The target is a PqqD family protein from a Lachnospiraceae bacterium: MKIKSDFILREVAGTYVVVPVGKRADEFNGMVNLNETGAFFWKLAEKGCTREEMINACLDTYNVDQAILERDIDKFIQTLTDNSLFEQV

The starting binder is a nanobody of 118 residues: QVQLVESGGGLVQAGGSLRLSCAASGSTSSPLLMGWYRQAPGKQRDFLAVIFIDGVTYYADSVKGRFTISRDNAKNTAYLQMNSLKVEDTAVYYCAAASFENSGRFYWGQGTQVTVSS

Predicted structure:
Amino acid sequence: MKIKSDFILREVAGTYVVVPVGKRADEFNGMVNLNETGAFFWKLAEKGCTREEMINACLDTYNVDQAILERDIDKFIQTLTDNSLFEQV
Amino acid sequence: QVQLVESGGGLVQAGGSLRLSCAASGSTSSPLLMGWYRQAPGKQRDFLAVIFIDGVTYYADSVKGRFTISRDNAKNTAYLQMNSLKVEDTAVYYCAAASFENSGRFYWGQGTQVTVSS
Repeated sequence: MKIKSDFILREVAGTYVVVPVGKRADEFNGMVNLNETGAFFWKLAEKGCTREEMINACLDTYNVDQAILERDIDKFIQTLTDNSLFEQV
Repeated sequence: QVQLVESGGGLVQAGGSLRLSCAASGSTSSPLLMGWYRQAPGKQRDFLAVIFIDGVTYYADSVKGRFTISRDNAKNTAYLQMNSLKVEDTAVYYCAAASFENSGRFYWGQGTQVTVSS
């Protein structure tokens, strides 16, 4: 999975927001809010990664149950897919 | 319901300047972000600049050094100062705003025409 390059992530007022900054502004009508965990996933996906690479990076960084982590990652993937934020592979 | 009203568009000679304004009304809070986009006929709507409530700005590479975004939070108004205008800057210019109250969806103005003549 890899995030499209015409979006930026910025922390503002204690939340993370994703803003369209490219030629796709007429296709995306707003900004996406992410929590701190979602922002961590975003930063990994900006460079491109597999689902399993994301799981492993999170397990190396956080003390978290893998089943809970996988559910949160799948929710993140679904949210970004629903907003058309991933590049086609 | 937030309403955005753009003003300051018009006809200008190449090399000239215009200042666009965008007043936000219908909400009690300042927008988290305000921005400017433009659309030429037959083209997609392109990003130009955004300014966040804390004053931080981000610009498209195509307008860096020529365009300056600013905002007045007391008036809920954003400005776009456009200098060294070129014929290819001819477009409808749209103001956008977003806040937490609208789940991050943009409010858009109706647009103001900017026409740059040679």

Residues are numbered sequentially along each chain, not by an antibody scheme. Every structure and binding outcome here comes from computational prediction, and none has been measured.

The site has a largely hydrophobic strand surface, including target Ile8, Val12 and Val19, with Arg10 adding a positive charge. Beside it, a target loop runs from Val21 to Met31. The nanobody starts with CDR2 against the strands, CDR1 and CDR3 around target Met31, and its framework along the loop.

The first variant combines p.Thr57Pro and p.Gly104Lys, and predicted affinity rises. Binder position 57, in CDR2, has no steady target contact either way. In CDR3, Gly104 makes a backbone hydrogen bond with target Met31, which the lysine only grazes. Binder Asp54 loses its salt bridge to target Arg10, while the framework gains contacts with target Lys23, Arg24 and Ala25. Neither mutation can be credited alone, and the pair becomes the working design.

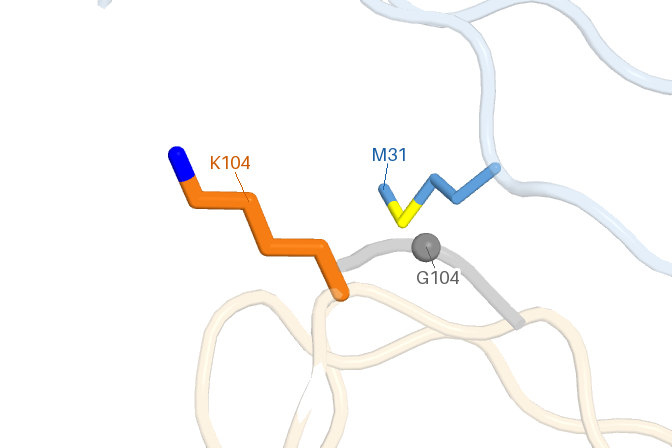
Binder p.Gly104Lys beside target Met31, with the old side chain in gray, the new one in orange and target residues in blue. Dashes in these pictures mark polar contacts in a single prediction; the text goes by what most predictions agree on, which may be fewer bonds.

With p.Leu32Ala, p.Phe52Ile and p.Phe106Tyr, computed binding goes down. In CDR1, alanine gives up the leucine's contacts with target Val12 and Val17 and meets Met31 instead. Ile52 keeps the phenylalanine's partners, but Tyr106 in CDR3 holds only target Pro20, losing Phe28 and a backbone bond to Asn29. Any of the three could be responsible, and none is kept.

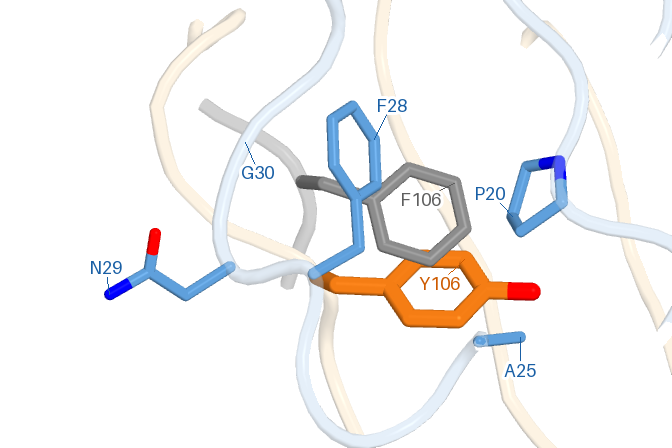
Binder p.Phe106Tyr with target Pro20, Ala25, Phe28, Asn29 and Gly30.

The CDR3 mutation p.Phe100Thr leaves predicted affinity about level. The ring rests on target Thr15, Met31 and Asn33, whereas threonine finds no steady partner. That packing appears dispensable in this setting, but with nothing gained, Phe100 stays.

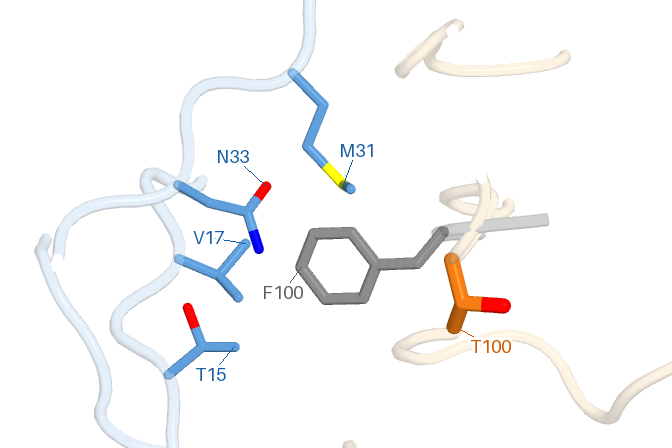
Binder p.Phe100Thr with target Thr15, Val17, Met31 and Asn33.

Pairing p.Leu32Thr with p.Ile53Phe makes the modelled interaction weaker. Thr32 still reaches target Val12 but not Val17, and in CDR2 the bulkier Phe53 loses the isoleucine's light touch on Val12. Thinner hydrophobic cover may be the cost, even though binder Asp54 regains its salt bridge. Both mutations are dropped.

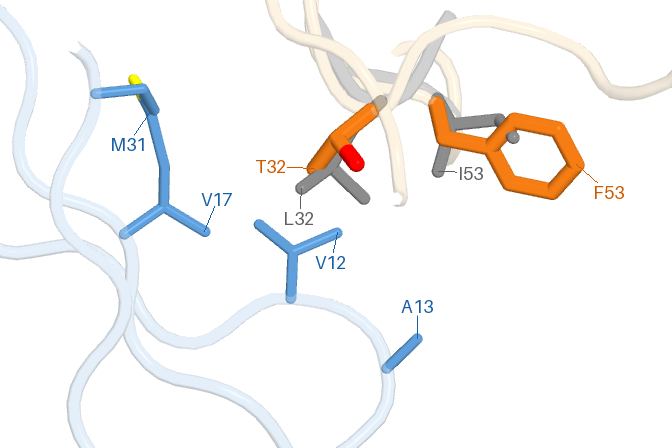
Binder p.Leu32Thr and p.Ile53Phe with target Val12, Ala13, Val17 and Met31.

Next come p.Ser103Thr and p.Arg105Pro in CDR3, and computed binding goes up. Ser103 has no steady contact, but threonine lies against target Met31 and hydrogen bonds to its backbone through both main chain and side chain. Pro105, like the arginine, only brushes the target loop, though its ring may stiffen CDR3. The Met31 contacts are a plausible source of the gain, and both mutations join the working design.

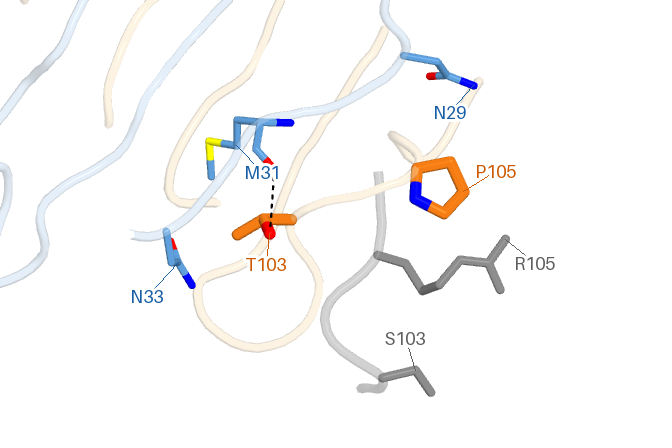
Binder p.Ser103Thr and p.Arg105Pro with target Asn29, Met31 and Asn33, the old binder laid onto the new pose.

Predicted affinity falls sharply with p.Val50Tyr, p.Asp54Thr and p.Phe106Pro, and no reliable binding arrangement emerges. Tyrosine adds bulk where binder Val50 skims target Val19. Threonine removes the charge that pairs with target Arg10. Proline replaces a ring lying on target Asn29 and Gly30, and has no backbone NH to donate. Each could do harm, and all are discarded.

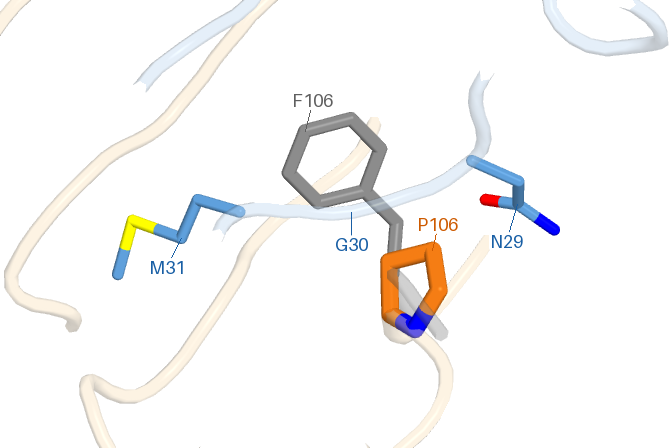
Binder p.Phe106Pro with target Asn29, Gly30 and Met31, the variant laid onto the earlier design's pose.

For p.Ser30Pro with p.Phe52Val, the modelled interaction is much weaker. Binder position 30, in CDR1, makes no steady contact before or after. Phe52 covers target Arg10, Val12 and Val19, while valine just grazes the first two, and the nanobody shifts on the target. Lost packing may contribute in this background, although the proline's effect is not separated. The working design is unchanged.

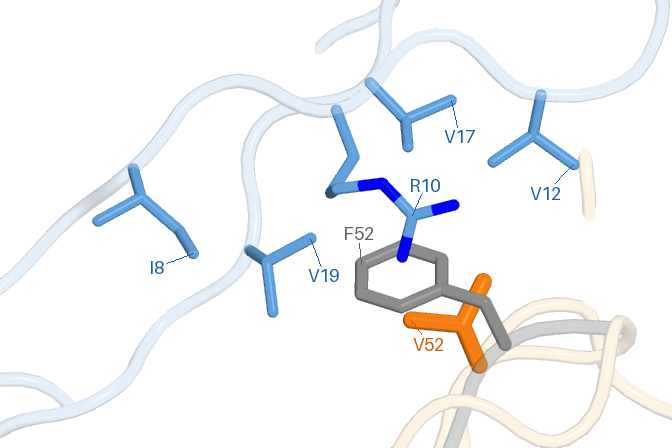
Binder p.Phe52Val with target Ile8, Arg10, Val12, Val17 and Val19.

On its own, p.Phe52Ser sends computed binding far down. The ring's contacts with target Arg10, Val12 and Val19 give way to a complex that cannot be placed with confidence. A small polar side chain probably suits this greasy patch poorly, and Phe52 remains.

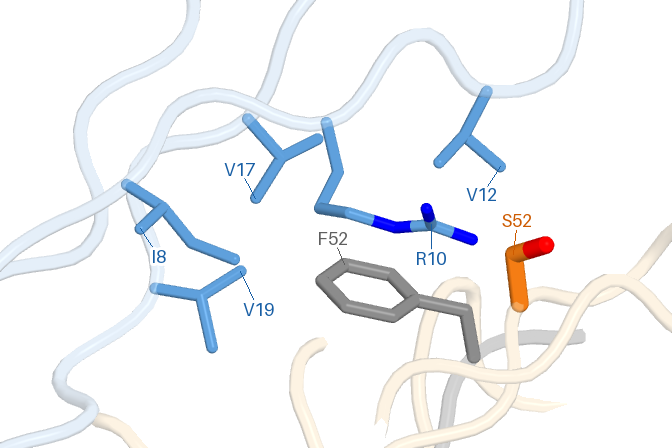
Binder p.Phe52Ser with target Ile8, Arg10, Val12, Val17 and Val19.

Combining p.Leu32Ser and p.Phe106Tyr makes little difference to predicted affinity. Serine withdraws from target Val12 and keeps only faint contact with Met31. Tyr106 now reaches target Pro20 and Met31 and adds a hydrogen bond to the Gly30 backbone. Loss and gain may cancel, and the variant is not adopted.

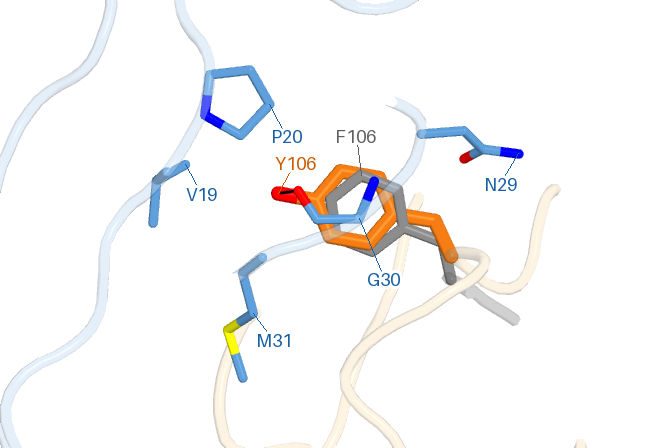
Binder p.Phe106Tyr with target Val19, Pro20, Asn29, Gly30 and Met31.

With p.Leu32Val alone, the modelled interaction gets stronger. The shorter side chain lets go of target Val12 but stays against Met31. In the framework, binder Tyr37 recovers a hydrogen bond to the backbone of target Pro20, and Arg45 trades target Ala25 for Asp26. A compact hydrophobic residue may let the nanobody seat better. Val32 enters the working design.

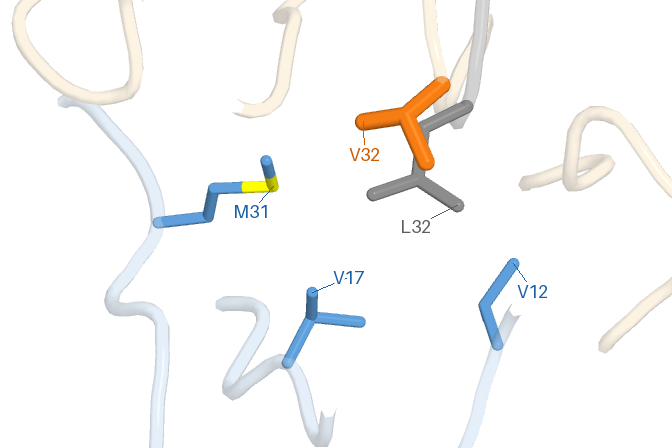
Binder p.Leu32Val with target Val12, Val17 and Met31.

Now p.Ser99Thr accompanies p.Phe100Thr, and predicted affinity is much lower. Binder position 99 scarcely meets target Met31 in either form. Phe100 by now spreads over target Val12, Ala13, Thr15 and Val17, and threonine retains only the backbone hydrogen bond to Asn33. That loss may matter here, but the earlier neutral result for Thr100 argues against a general need for the ring. The pair is set aside.

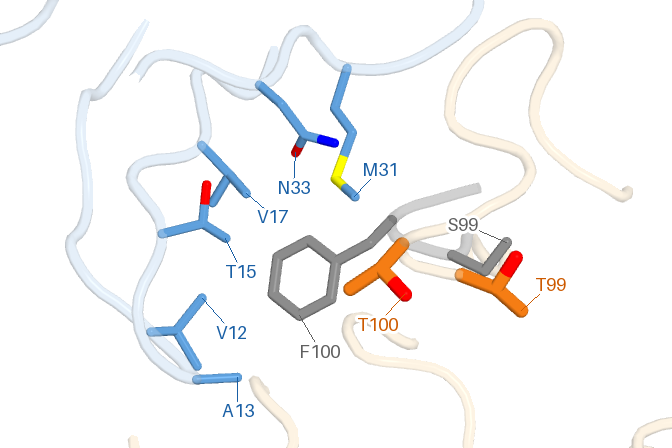
Binder p.Phe100Thr and p.Ser99Thr with target Val12, Ala13, Thr15, Val17, Met31 and Asn33.

The variant carrying p.Leu33Met and p.Asp54Ile shows a steep drop in computed binding, with no dependable pose. Binder Leu33, in CDR1, sits against target Val19 and Met31, where a flexible methionine may fit less snugly. Isoleucine cannot replace the salt bridge from Asp54 to target Arg10. The two effects are not separable, and neither mutation is retained.

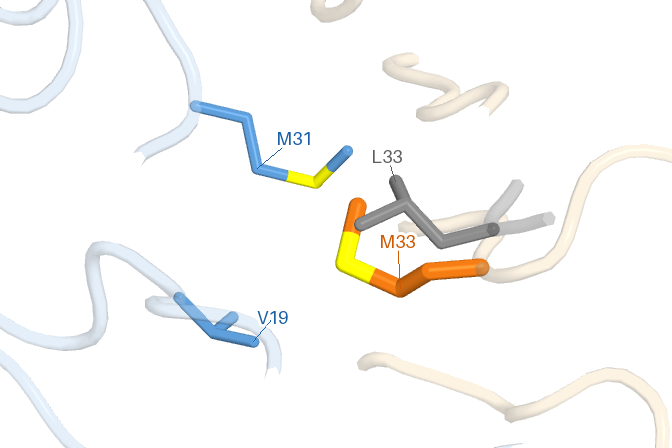
Binder p.Leu33Met with target Val19 and Met31.

After the CDR2 mutation p.Tyr58Arg, predicted affinity is far lower and the binding arrangement is uncertain. Tyrosine lays its ring on target Ile8 and Val21. Arginine offers a poorer hydrophobic surface and brings positive charge near target Arg10, either of which could explain the drop. Tyr58 stays.

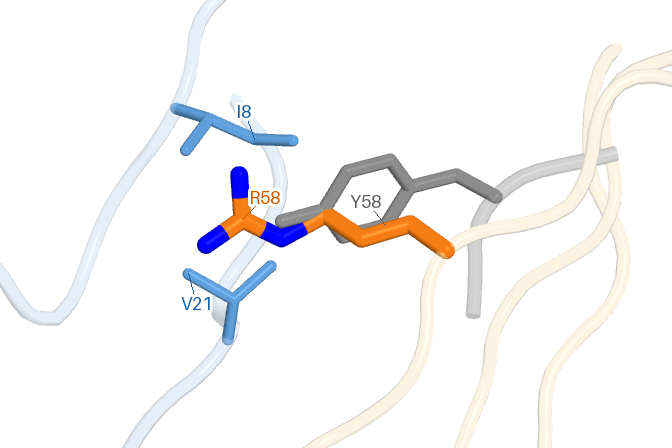
Binder p.Tyr58Arg with target Ile8 and Val21.

Together, p.Ser99Thr, p.Thr103Val and p.Lys104Asn make the modelled interaction much weaker. Thr99 again hardly touches the target. Val103 keeps the packing and main-chain bond with target Met31, but lacks the hydroxyl that bonds to its backbone. Asn104 still contacts target Phe28 and Gly30, yet loses the lysine's hydrogen bond to Asn83, on a target helix. These polar losses are plausible causes, and the working design stands.

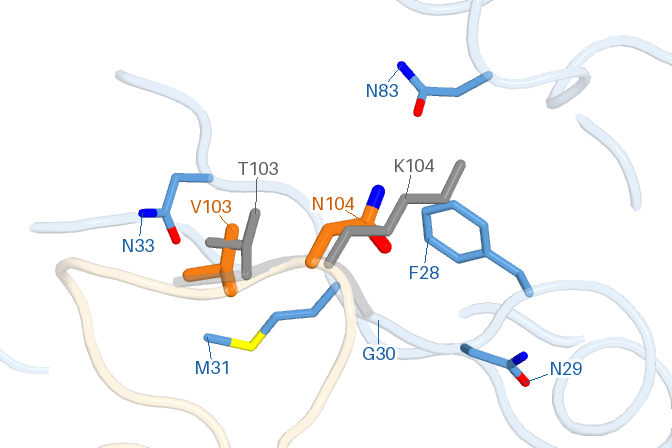
Binder p.Lys104Asn and p.Thr103Val with target Phe28, Asn29, Gly30, Met31, Asn33 and Asn83.

Computed binding goes down a long way with p.Leu33Ile and p.Pro105Ile. Isoleucine branches closer to the backbone than leucine, and at binder position 33 it merely brushes target Val17 and Val19 instead of nestling against Val19 and Met31. Position 105 stays marginal to the interface but loses proline's rigidity. Poorer fit or a looser CDR3 could be at work, and both mutations are left behind.

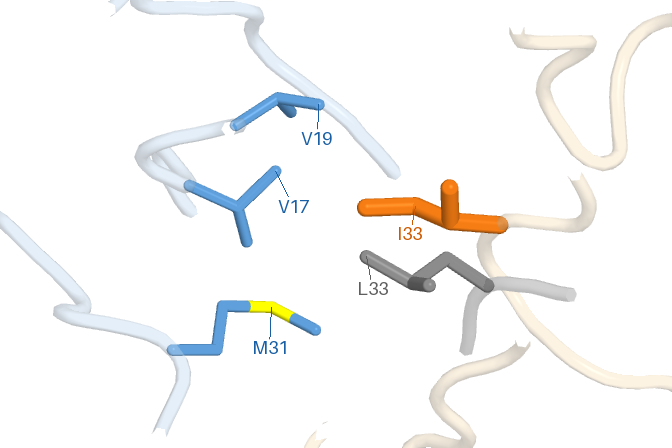
Binder p.Leu33Ile with target Val17, Val19 and Met31.

The single mutation p.Phe52Met lowers predicted affinity greatly. Methionine keeps target Arg10 and Val12 but misses Val17 and Val19, and binder Leu33 comes off target Met31. In these surroundings, a flexible chain seems a poor substitute for the flat ring, so Phe52 is kept.

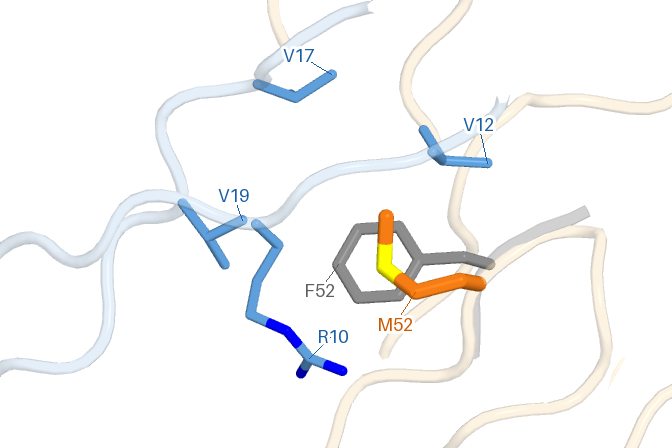
Binder p.Phe52Met with target Arg10, Val12, Val17 and Val19.

When p.Phe52Val, p.Ser99Thr and p.Phe100Thr arrive together, predicted affinity rises. Val52 only skims target Arg10, Val12 and Val19, Thr99 remains peripheral, and Thr100 sheds the ring's packing while keeping its backbone bond to target Asn33. The framework exchanges some loop contacts for others, at target Arg24 and Ala25.

The contacts do not explain this gain. The same threonines fare badly beside Phe52, so valine helps in their company despite its poor showing with Pro30. Perhaps removing both rings lets the binder loops settle differently. All three mutations pass into the working design.

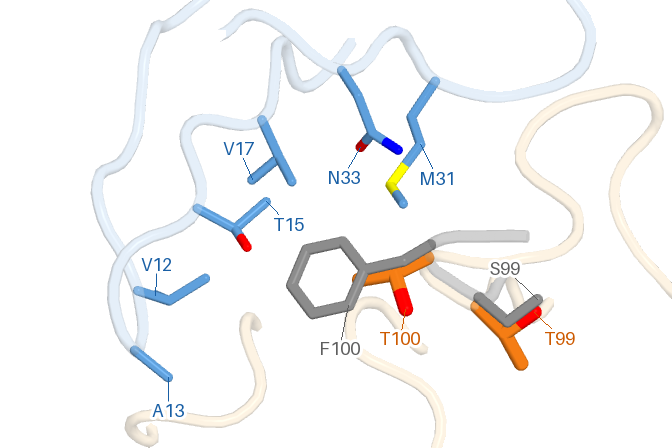
Binder p.Phe100Thr and p.Ser99Thr with target Val12, Ala13, Thr15, Val17, Met31 and Asn33.

With p.Tyr58Gln, the modelled interaction gets far weaker. Glutamine preserves the tyrosine's hydrogen bond to target Arg10 but loses its packing on Ile8, Arg10 and Val21. The nanobody shifts, and binder Val32 and Leu33 leave target Met31. As with arginine, the likely missing ingredient is the ring, and Tyr58 is retained.

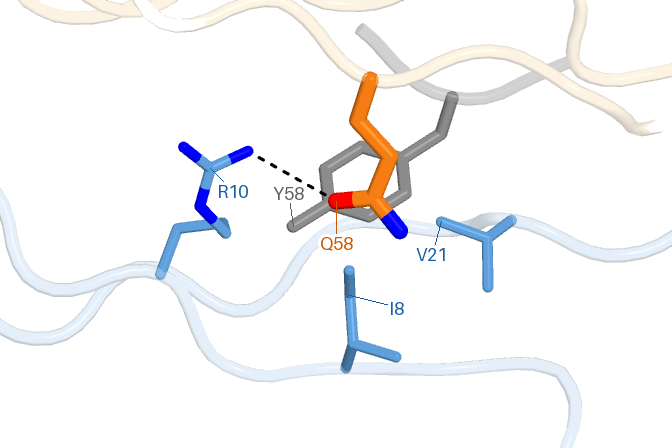
Binder p.Tyr58Gln with target Ile8, Arg10 and Val21.

The best design overall carries p.Leu32Val, p.Phe52Val, p.Thr57Pro, p.Ser99Thr, p.Phe100Thr, p.Ser103Thr, p.Gly104Lys and p.Arg105Pro. Its interface is modelled with confidence, and its predicted affinity is far higher than at the start.

Its sequence is: QVQLVESGGGLVQAGGSLRLSCAASGSTSSPVLMGWYRQAPGKQRDFLAVIVIDGVPYYADSVKGRFTISRDNAKNTAYLQMNSLKVEDTAVYYCAAATTENTKPFYWGQGTQVTVSS

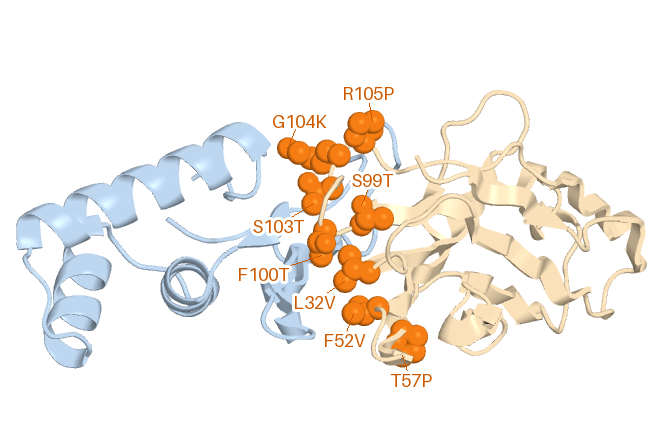
The whole final complex, with the target in pale blue, the binder in pale orange and side chains that differ from the start as orange spheres.

Against this target, the predictions favor a tyrosine ring at binder position 58, covering target Ile8 and Val21, and hydrophobic Val32 and Leu33 around target Met31. They also favor Thr103, whose hydroxyl can reach the Met31 backbone, Lys104 extending to target Asn83, and acidic Asp54 facing target Arg10, although positions 33, 54, 103 and 104 are only tested alongside other changes. Aromatic Phe106 and Trp108 lie by target Asn29, with the framework following the rest of that loop.

The predictions disfavor trading the ring at binder position 58 for arginine or glutamine, and putting serine or methionine at 52. Positions 52, 99 and 100 are best chosen as a set: in otherwise identical designs, computed binding is highest with valine and two threonines, lower with both phenylalanines and Ser99, and much lower when the threonines accompany Phe52.